The target is an acyl carrier protein from Streptosporangiaceae, possibly just one domain of it: MAEARPTKEDIRREVLEYLAEFTRTPQVLDAPHDVLLSDCGLDSFATFEFVLGLEPRFGIVIDDKHFNARLLRSVDGVVEMVATVHGQAGSGPDRPEPRG

The starting binder is a nanobody, numbered sequentially along its chain: QVQLQESGGGLVQAGGSLRLSCAASGTIFSSIAMGWYRQAPGKQREWVAGISSGGLTIYADFVKGRFTISRDNAKNTVFLQMNSLKPEDTAVYYCNRATRRSLESDDPWGKGTQVTVSS

The two are predicted to dock like this:
């Protein structure tokens, strides 16, 4: 059976790889993780399309109870939002939310 | 097939407000991301706002802060609350799936609803 949730490090790796491919900009992998998505070349519609693509990639549904406009402005914010929807990973690699 | 009916447009003075509605049929509508688009005379149709099936919203930079998109999945309806309207917001407004492909493709479009903002 697959593990219940990826770690924050796993999430960050996948988000960065996806963002680099989405923007066709490998330099994204070297940017500070607090870099703004707009500074990576995403306009608002592209940002919406990018975020929608996270749902199938992580098997999640992002809704407004997890939404924070500040979180969706940067890579670290996106990683935190994904981690929250999958379950809280705030104590490092531990599984903070029981898988059931 | 999905049918799209936009309503709520009209003539309003600058600084005013309007609330647009988009009615659609079928459970597919409630399971997909929806968007509002607009087309001013002589211009290409452009995206205004999107809302995911889970309620996540994102707005075009030029309208963020003045407009609010929302959805009522039980009624298969998407709304656009438009406040602080400006003459440059004058356009026919359309709802559809929130995908850049809708701007480029054979997707069906409704008749839209005219919004006219006078100075």
């Amino acid at each position: 059976m697959a593990e219940a949730r990826p770690t924050k490090e796993d999430i960050r790796r996948e988000v960065l790889e996806y963002l680099a491919e989405f923007t066709r900009t490998p330099q994204v992998l070297d940017a500070p993780h607090d870099v703004l998505l707009s500074d990576c070349g995403l306009d608002s519609f592209a940002t919406f399309e990018f975020v929608l693509g996270l749902e199938p990639r992580f098997g999640i549904v992002i809704d407004d109870k997890h939404f924070n406009a500040r979180l969706l402005r940067s890579v670290d914010g996106v990683v935190e939002m994904v981690a929250t929807v999958h379950g809280q990973a705030g104590s490092g690699p531990d599984r903070p939310e029981p898988r059931g | 097939q999905v049918q799209l009916q936009e309503s709520g447009g009209g003539l309003v003075q600058a600084g005013g407000s309007l609330r647009l509605s988009c009615a659609a049929s079928g459970t597919i509508f409630s399971s997909i991301a929806m968007g509002w688009y607009r087309q001013a005379p002589g211009k290409q149709r452009e995206w205004v706002a999107g809302i995911s099936s889970g309620g996540l919203t994102i707005y075009a930079d030029f309208v963020k802060g003045r407009f609010t998109i929302s959805r009522d999945n039980a009624k298969n309806t998407v709304f656009l609350q438009m406040n602080s309207l400006k003459p440059e917001d004058t356009a026919v407004y359309y709802c559809n799936r929130a995908t850049r492909r809708s701007l480029e493709s054979d997707d069906p479009w409704g008749k839209g609803t005219q919004v006219t903002v006078s100075s």

Every structure and binding effect that follows is predicted by computation, not measured.

We begin with three edits together: Ile51 to Phe, Ala98 to Trp and Arg100 to Asn. Scoring this mutant suggests far poorer binding than the starting design, our template. In the template, Ala98 of CDR3 rests against the target's Phe48, which Ile51 of CDR2 only grazes. Arg100 lies against the target's Phe45 and forms salt bridges with Asp43 and Glu49. The mutant has no reliable pose. Added bulk or lost charge could be responsible, but we cannot separate the edits, and none is kept.

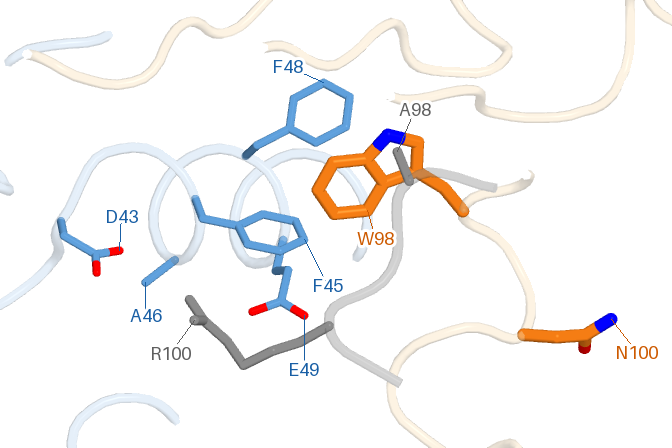
Ala98 to Trp and Arg100 to Asn, laid onto the template's pose near target Asp43, Phe45, Phe48 and Glu49, with old side chains gray, new ones orange and target residues blue. Each close-up shows one of several predicted models, with close polar atoms joined by dashes; the text follows the consensus of the predictions, so the two can differ.

Leu56 to Trp, in CDR2, is predicted to favor binding. The leucine sits against the target's Ile62, Phe67 and Leu72. Tryptophan gives up Leu72 but reaches Phe48, Val51, Leu52 and Asp63, and hydrogen bonds to the backbone of Ile62. The binder's Ile58 also gains contact with target Phe67. An indole probably suits this spot because it offers both a broad nonpolar face and a hydrogen bond donor. This mutant becomes the template.

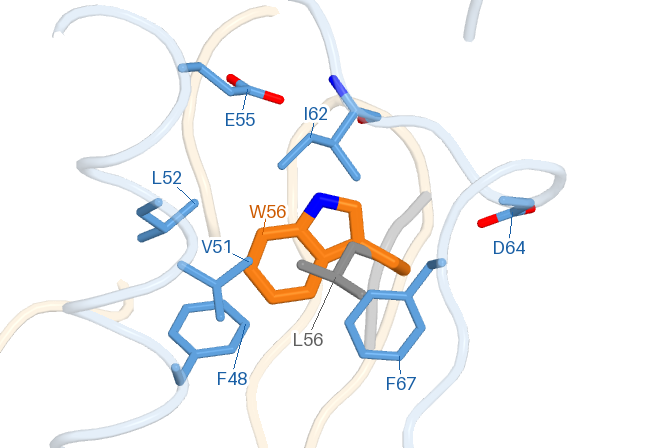
Leu56 to Trp, with target Phe48, Val51, Leu52, Ile62 and Phe67.

What Ala98 to Met does, relative to that template, is improve predicted binding. Alanine reaches only the target's Phe48, while methionine lies against both Phe45 and Phe48. Its flexible, sulfur-containing chain likely adapts well to these aromatic rings on the target's helix. We carry Met98 forward.

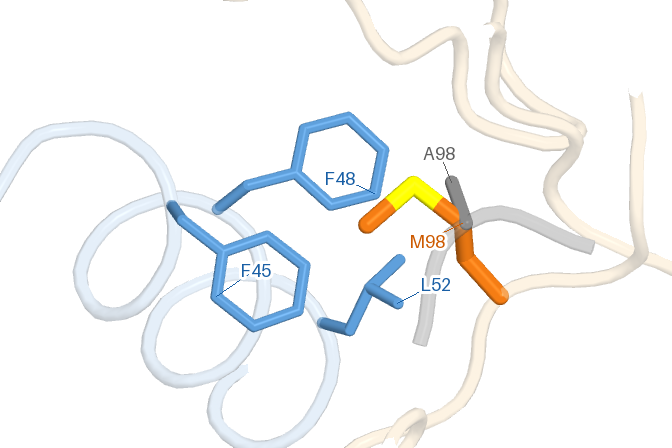
Ala98 to Met, with target Phe45, Phe48 and Leu52.

Now take Gly54 to Arg, in CDR2. Scoring it suggests much poorer binding. The glycine sits at the fringe of the target's loop at Ile62, Asp63 and Asp64. An acidic neighborhood might seem inviting for arginine, yet no dependable pose emerges. Perhaps the binder's loop, as it stands, cannot accommodate the side chain. The template stays.

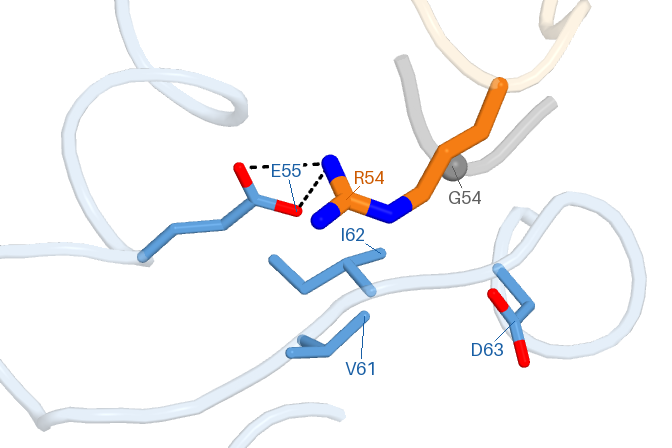
Gly54 to Arg, with target Glu55, Val61, Ile62 and Asp63.

Tyr59 to Trp, also in CDR2, strongly disfavors binding in the model. The tyrosine only brushes the target's Ser44, and the tryptophan hydrogen bonds to that serine through its own backbone. The new ring finds no partner, but these contacts do not explain so large a drop. We keep Tyr59.

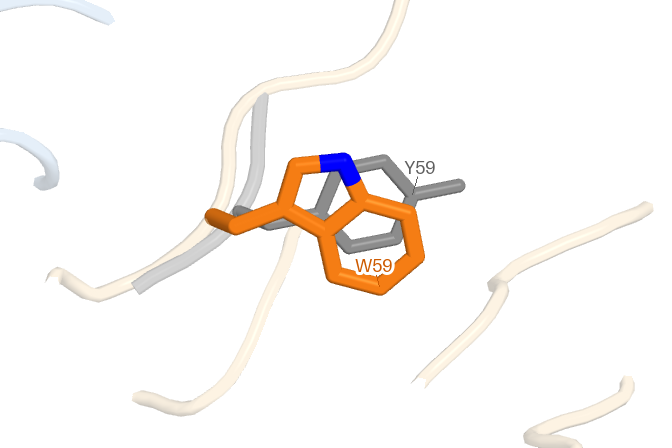
Tyr59 to Trp, with no target residue close enough to draw.

What Met98 to Phe does to predicted binding is reduce it sharply. Phenylalanine keeps the target's Phe45 and Phe48 and adds Glu49 and Leu52. Elsewhere, the binder's Trp56 picks up target Asp63, and Arg100 gains a salt bridge to Glu49. However, the framework's Trp47 loses target Phe48, and Trp56 loses a hydrogen bond it makes to Glu55 in the template. The rigid ring may be prying at its neighbors, so touching more residues need not mean a better fit. Met98 stays.

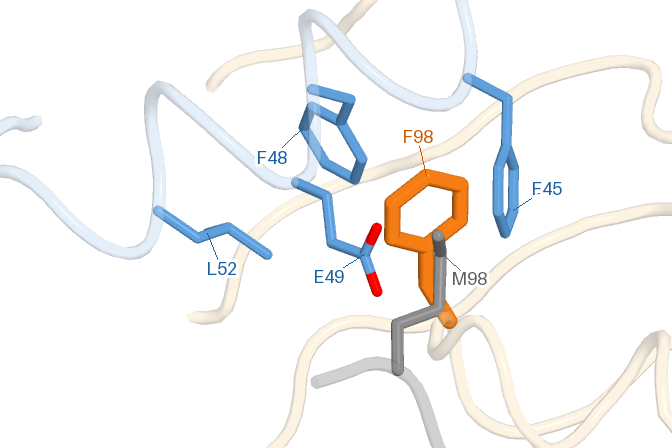
Met98 to Phe, with target Phe45, Phe48, Glu49 and Leu52.

Scoring Trp56 to Arg suggests far weaker binding. The tryptophan covers the target's Phe48, Val51, Leu52, Ile62 and Phe67, with hydrogen bonds to Glu55 and the Ile62 backbone. With arginine, the complex cannot be placed with confidence. Arginine can donate hydrogen bonds too, but presumably its charge is a poor match for so greasy a patch. We retain Trp56.

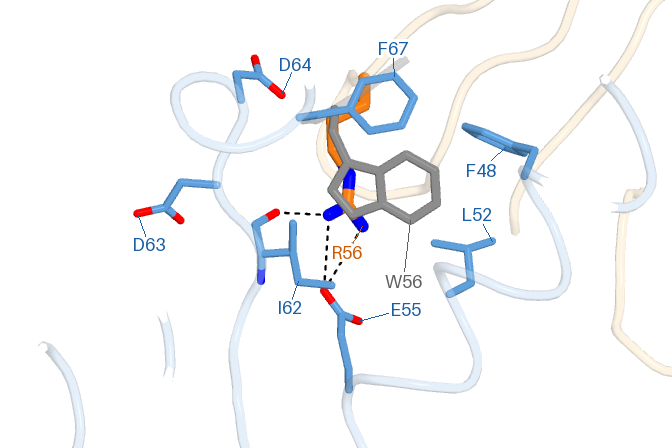
Trp56 to Arg, with target Phe48, Leu52, Glu55, Ile62 and Phe67.

Next come Trp56 to Glu, Thr57 to Val and Ile58 to Tyr. Together, these CDR2 edits are predicted to disfavor binding heavily. In the template, Thr57 just skims the target's Phe67, while Ile58 nestles against Ser44, Thr47, Phe48 and Phe67. The mutant gives no trustworthy pose. Swapping the indole for a charge is a plausible cause, as with arginine, though the other edits may contribute. All three are dropped.

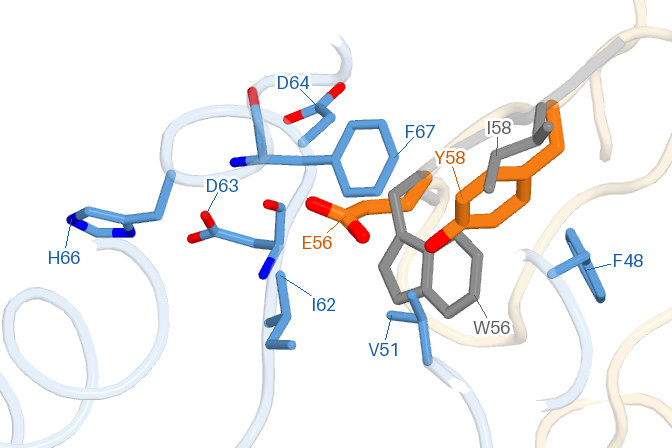
Trp56 to Glu and Ile58 to Tyr, laid onto the template's pose near target Phe48, Val51, Ile62 and Phe67.

What Tyr59 to Leu, Arg100 to Ala and Arg101 to Lys jointly do to predicted binding is essentially nothing. Leu59 grazes the target's Ser44, as tyrosine does. In this template, Arg100 leans on target Gly53 without its original salt bridges, and alanine makes only faint contact there and nearby. Arg101 lies near the target's like-charged Arg24, whereas lysine brushes Glu49. Either the edits matter little or their effects cancel. The template is unchanged.

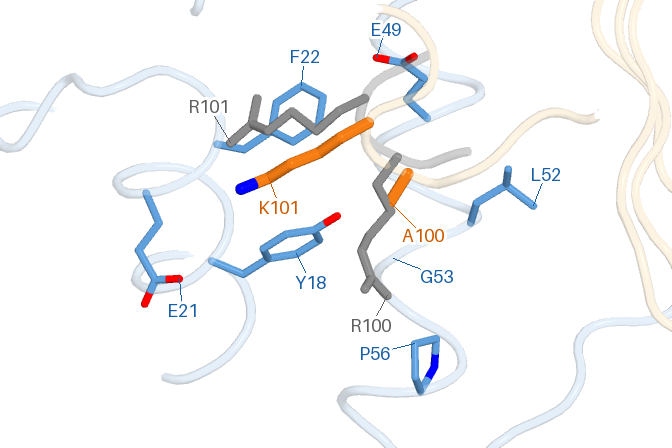
Arg100 to Ala and Arg101 to Lys, with target Tyr18, Phe22, Glu49, Leu52 and Gly53.

For Met98 to Leu, scoring suggests much poorer binding. Where methionine presses against the target's Phe45 and Phe48, leucine hardly reaches them. Set this beside phenylalanine and the original alanine, and shape seems to matter more than hydrophobicity: a long, unbranched chain may reach the rings without crowding them. We stay with methionine.

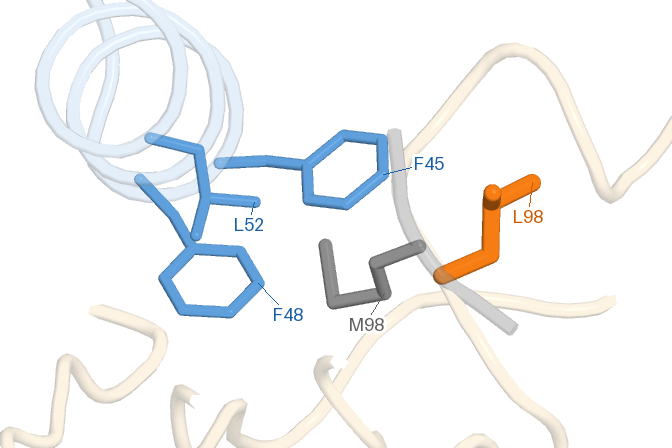
Met98 to Leu, with target Phe45, Phe48 and Leu52.

Arg100 to Leu, in CDR3, is computed to disfavor binding strongly. Arginine's contact is with the target's Gly53, and the leucine mutant has no reliable pose. Since alanine was tolerated here alongside other edits, lost charge is an unconvincing explanation, and the contacts offer no better one. Arg100 stays.

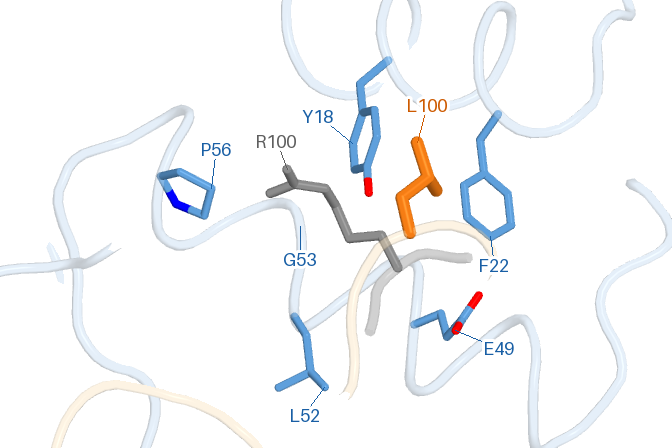
Arg100 to Leu, with target Phe22, Glu49, Leu52 and Gly53.

Now combine Gly54 to Arg, Gly55 to Pro and Thr57 to Val. What this mutant does to predicted binding is improve it. Arg54 forms a salt bridge with the target's Glu55 and lies along Val61, Ile62 and Asp63, while the binder's Trp56 gives up its hydrogen bond to that glutamate. Pro55 and Val57 only skim target Asp64 and Phe67, like the residues they replace. Recall that Arg54 alone fared very badly. Proline or valine may shape CDR2 so that the arginine fits, although no mutant tests either alone. All three enter the template.

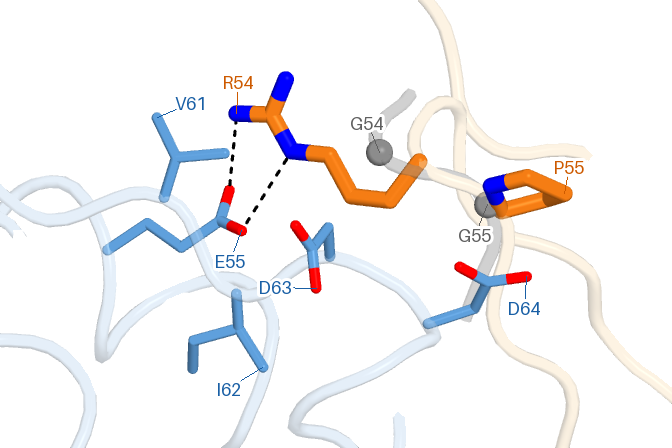
Gly54 to Arg and Gly55 to Pro, with target Glu55, Val61, Ile62, Asp63 and Asp64.

Scoring Ile58 to Met suggests unchanged binding. Methionine keeps isoleucine's contacts with the target's Thr47, Phe48 and Phe67, and lets go of Ser44. Either nonpolar chain apparently covers this patch well enough, and we keep Ile58.

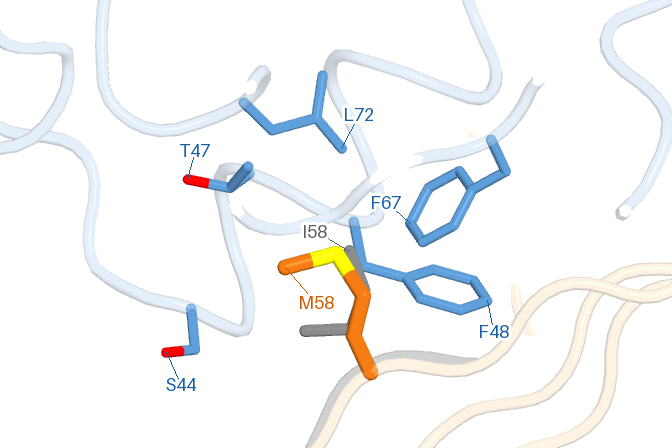
Ile58 to Met, with target Ser44, Thr47, Phe48 and Phe67.

Glu104 to Arg, in CDR3, has a neutral influence on predicted binding. Neither side chain makes lasting contact with the target, which is probably why even a charge reversal goes unnoticed. The edit is not adopted.

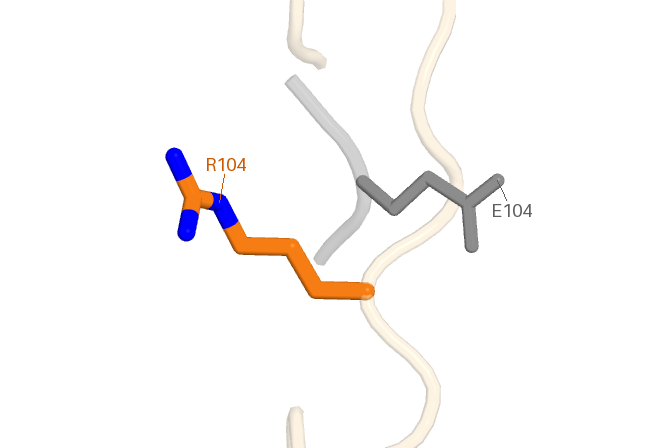
Glu104 to Arg, with the old binder laid onto the new pose and no target residue near enough to draw.

What Arg100 to Tyr does to modelled binding is next to nothing. Arginine now rests on the target's Leu52, Gly53 and Pro56, and tyrosine rests on the same residues. That suggests the position supplies surface contact here, with little need for charge. The template keeps its arginine.

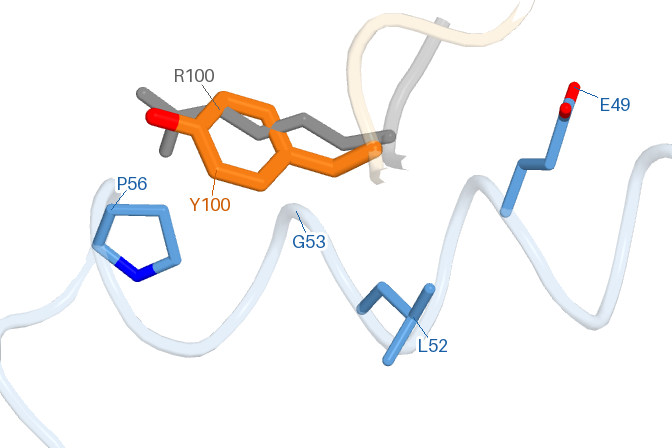
Arg100 to Tyr, with target Glu49, Leu52, Gly53 and Pro56.

Scoring Trp56 to Leu, a return to the starting residue, suggests far poorer binding. Without the indole that spans the target's Phe48, Val51, Leu52, Ile62 and Phe67 and bonds to the Ile62 backbone, no convincing pose is found. Leucine did support a pose at the start, so the remodelled binder may have come to depend on tryptophan. Trp56 remains.

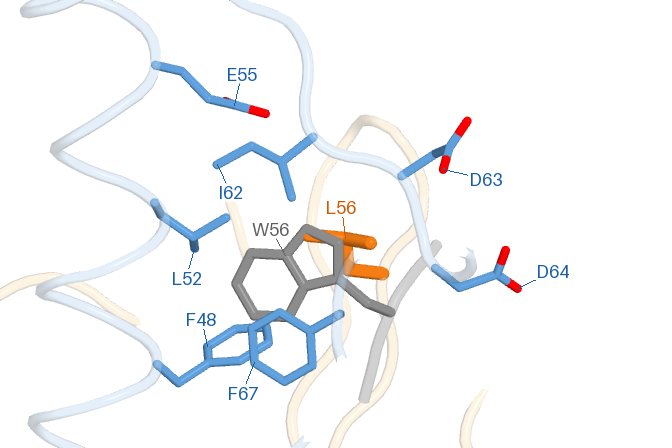
Trp56 to Leu, with target Phe48, Leu52, Ile62 and Phe67.

Arg100 to Phe is predicted to leave binding about where it is. The ring holds on to the target's Leu52 and Gly53 but not Pro56, and the binder's Trp56 no longer packs against target Ile62. Like tyrosine, phenylalanine seems an adequate substitute with no advantage, so the template stands.

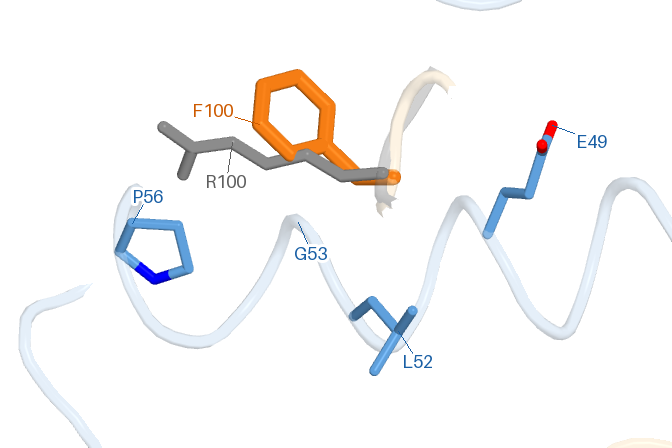
Arg100 to Phe, with target Glu49, Leu52, Gly53 and Pro56.

What Ser102 to Gly does to predicted binding is improve it. Neither residue has steady contact with the target, and the change seen elsewhere is that the binder's Trp56 stops packing against target Ile62. The contacts do not explain the gain, though glycine might let CDR3 bend more comfortably. Gly102 joins the template.

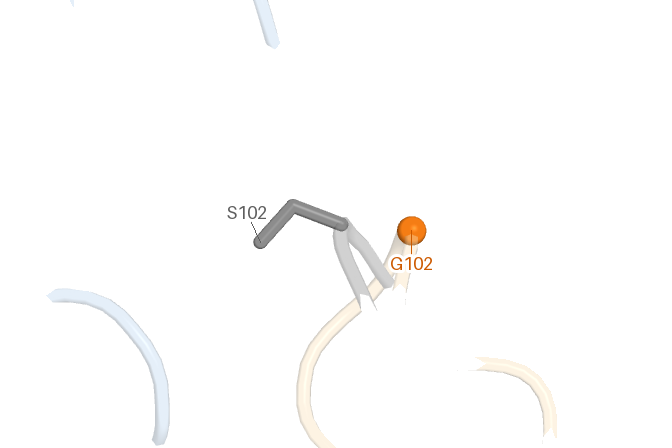
Ser102 to Gly, with no target residue within drawing range.

Consider Ala33 to Gly, Gly50 to Ala and Tyr59 to Gly. Scoring them together suggests much weaker binding. In the template, Ala33 of CDR1 touches the target's Phe48 and Leu52, Gly50 of CDR2 grazes Phe48, and the backbone of Tyr59 hydrogen bonds to Ser44. The mutant has no dependable pose. Moving methyl groups around target Phe48 could spoil a close fit, or the new glycines could loosen the binder, but we cannot tell which. None is kept.

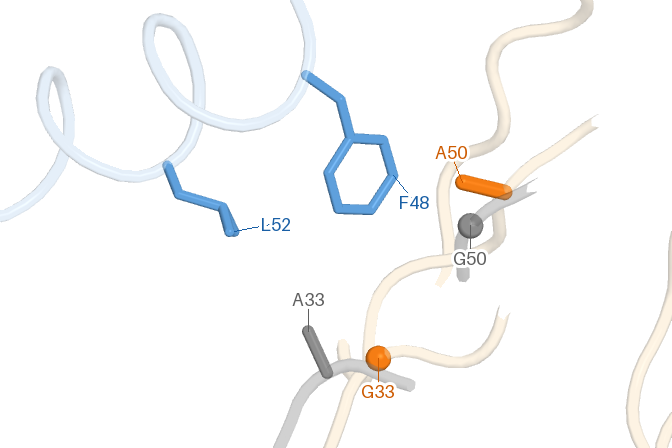
Ala33 to Gly and Gly50 to Ala, with target Phe48 and Leu52.

The best design overall therefore carries Gly54 to Arg, Gly55 to Pro, Leu56 to Trp, Thr57 to Val, Ala98 to Met and Ser102 to Gly. It is predicted to bind far better than the start, with a confidently modelled interface.

Here is its sequence: QVQLQESGGGLVQAGGSLRLSCAASGTIFSSIAMGWYRQAPGKQREWVAGISSRPWVIYADFVKGRFTISRDNAKNTVFLQMNSLKPEDTAVYYCNRMTRRGLESDDPWGKGTQVTVSS

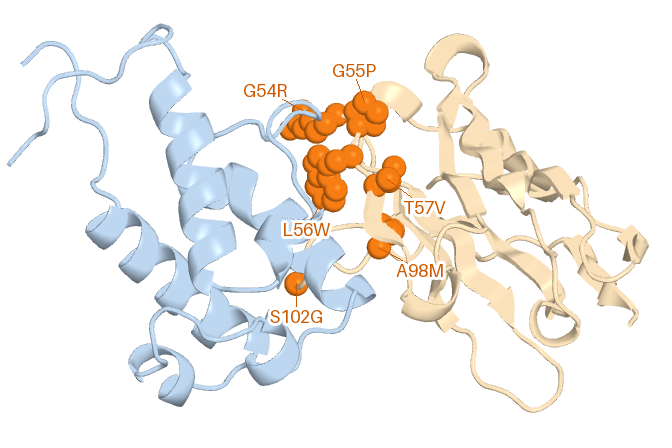
The whole final complex, with the target pale blue, the binder pale orange and side chains that differ from the start as orange spheres.

So what does this target want? The predictions favor nonpolar cover for its helical face around Phe48, which the binder's Ala33, Trp47, Trp56, Ile58 and Met98 all touch. At binder position 56 they favor tryptophan, spreading across the hydrophobic patch and bonding to the target's Ile62 backbone. At 98 they favor slender, flexible methionine against target Phe45 and Phe48, and at 58 either isoleucine or methionine serves.

Around that core, the favored design makes polar contacts. Its Arg54 pairs with target Glu55, an arrangement favored only in the company of Pro55 and Val57. Its Asp61 and the backbone of Tyr59 hold target Ser44, and its Arg101 engages target Glu49 and Phe22. Binder position 100 accepts arginine, tyrosine or phenylalanine, and glycine is preferred to serine at 102.

The predictions argue against charge or leucine at binder position 56, phenylalanine or leucine at 98, tryptophan at 59, leucine at 100, and arginine at 54 without its accompanying loop edits.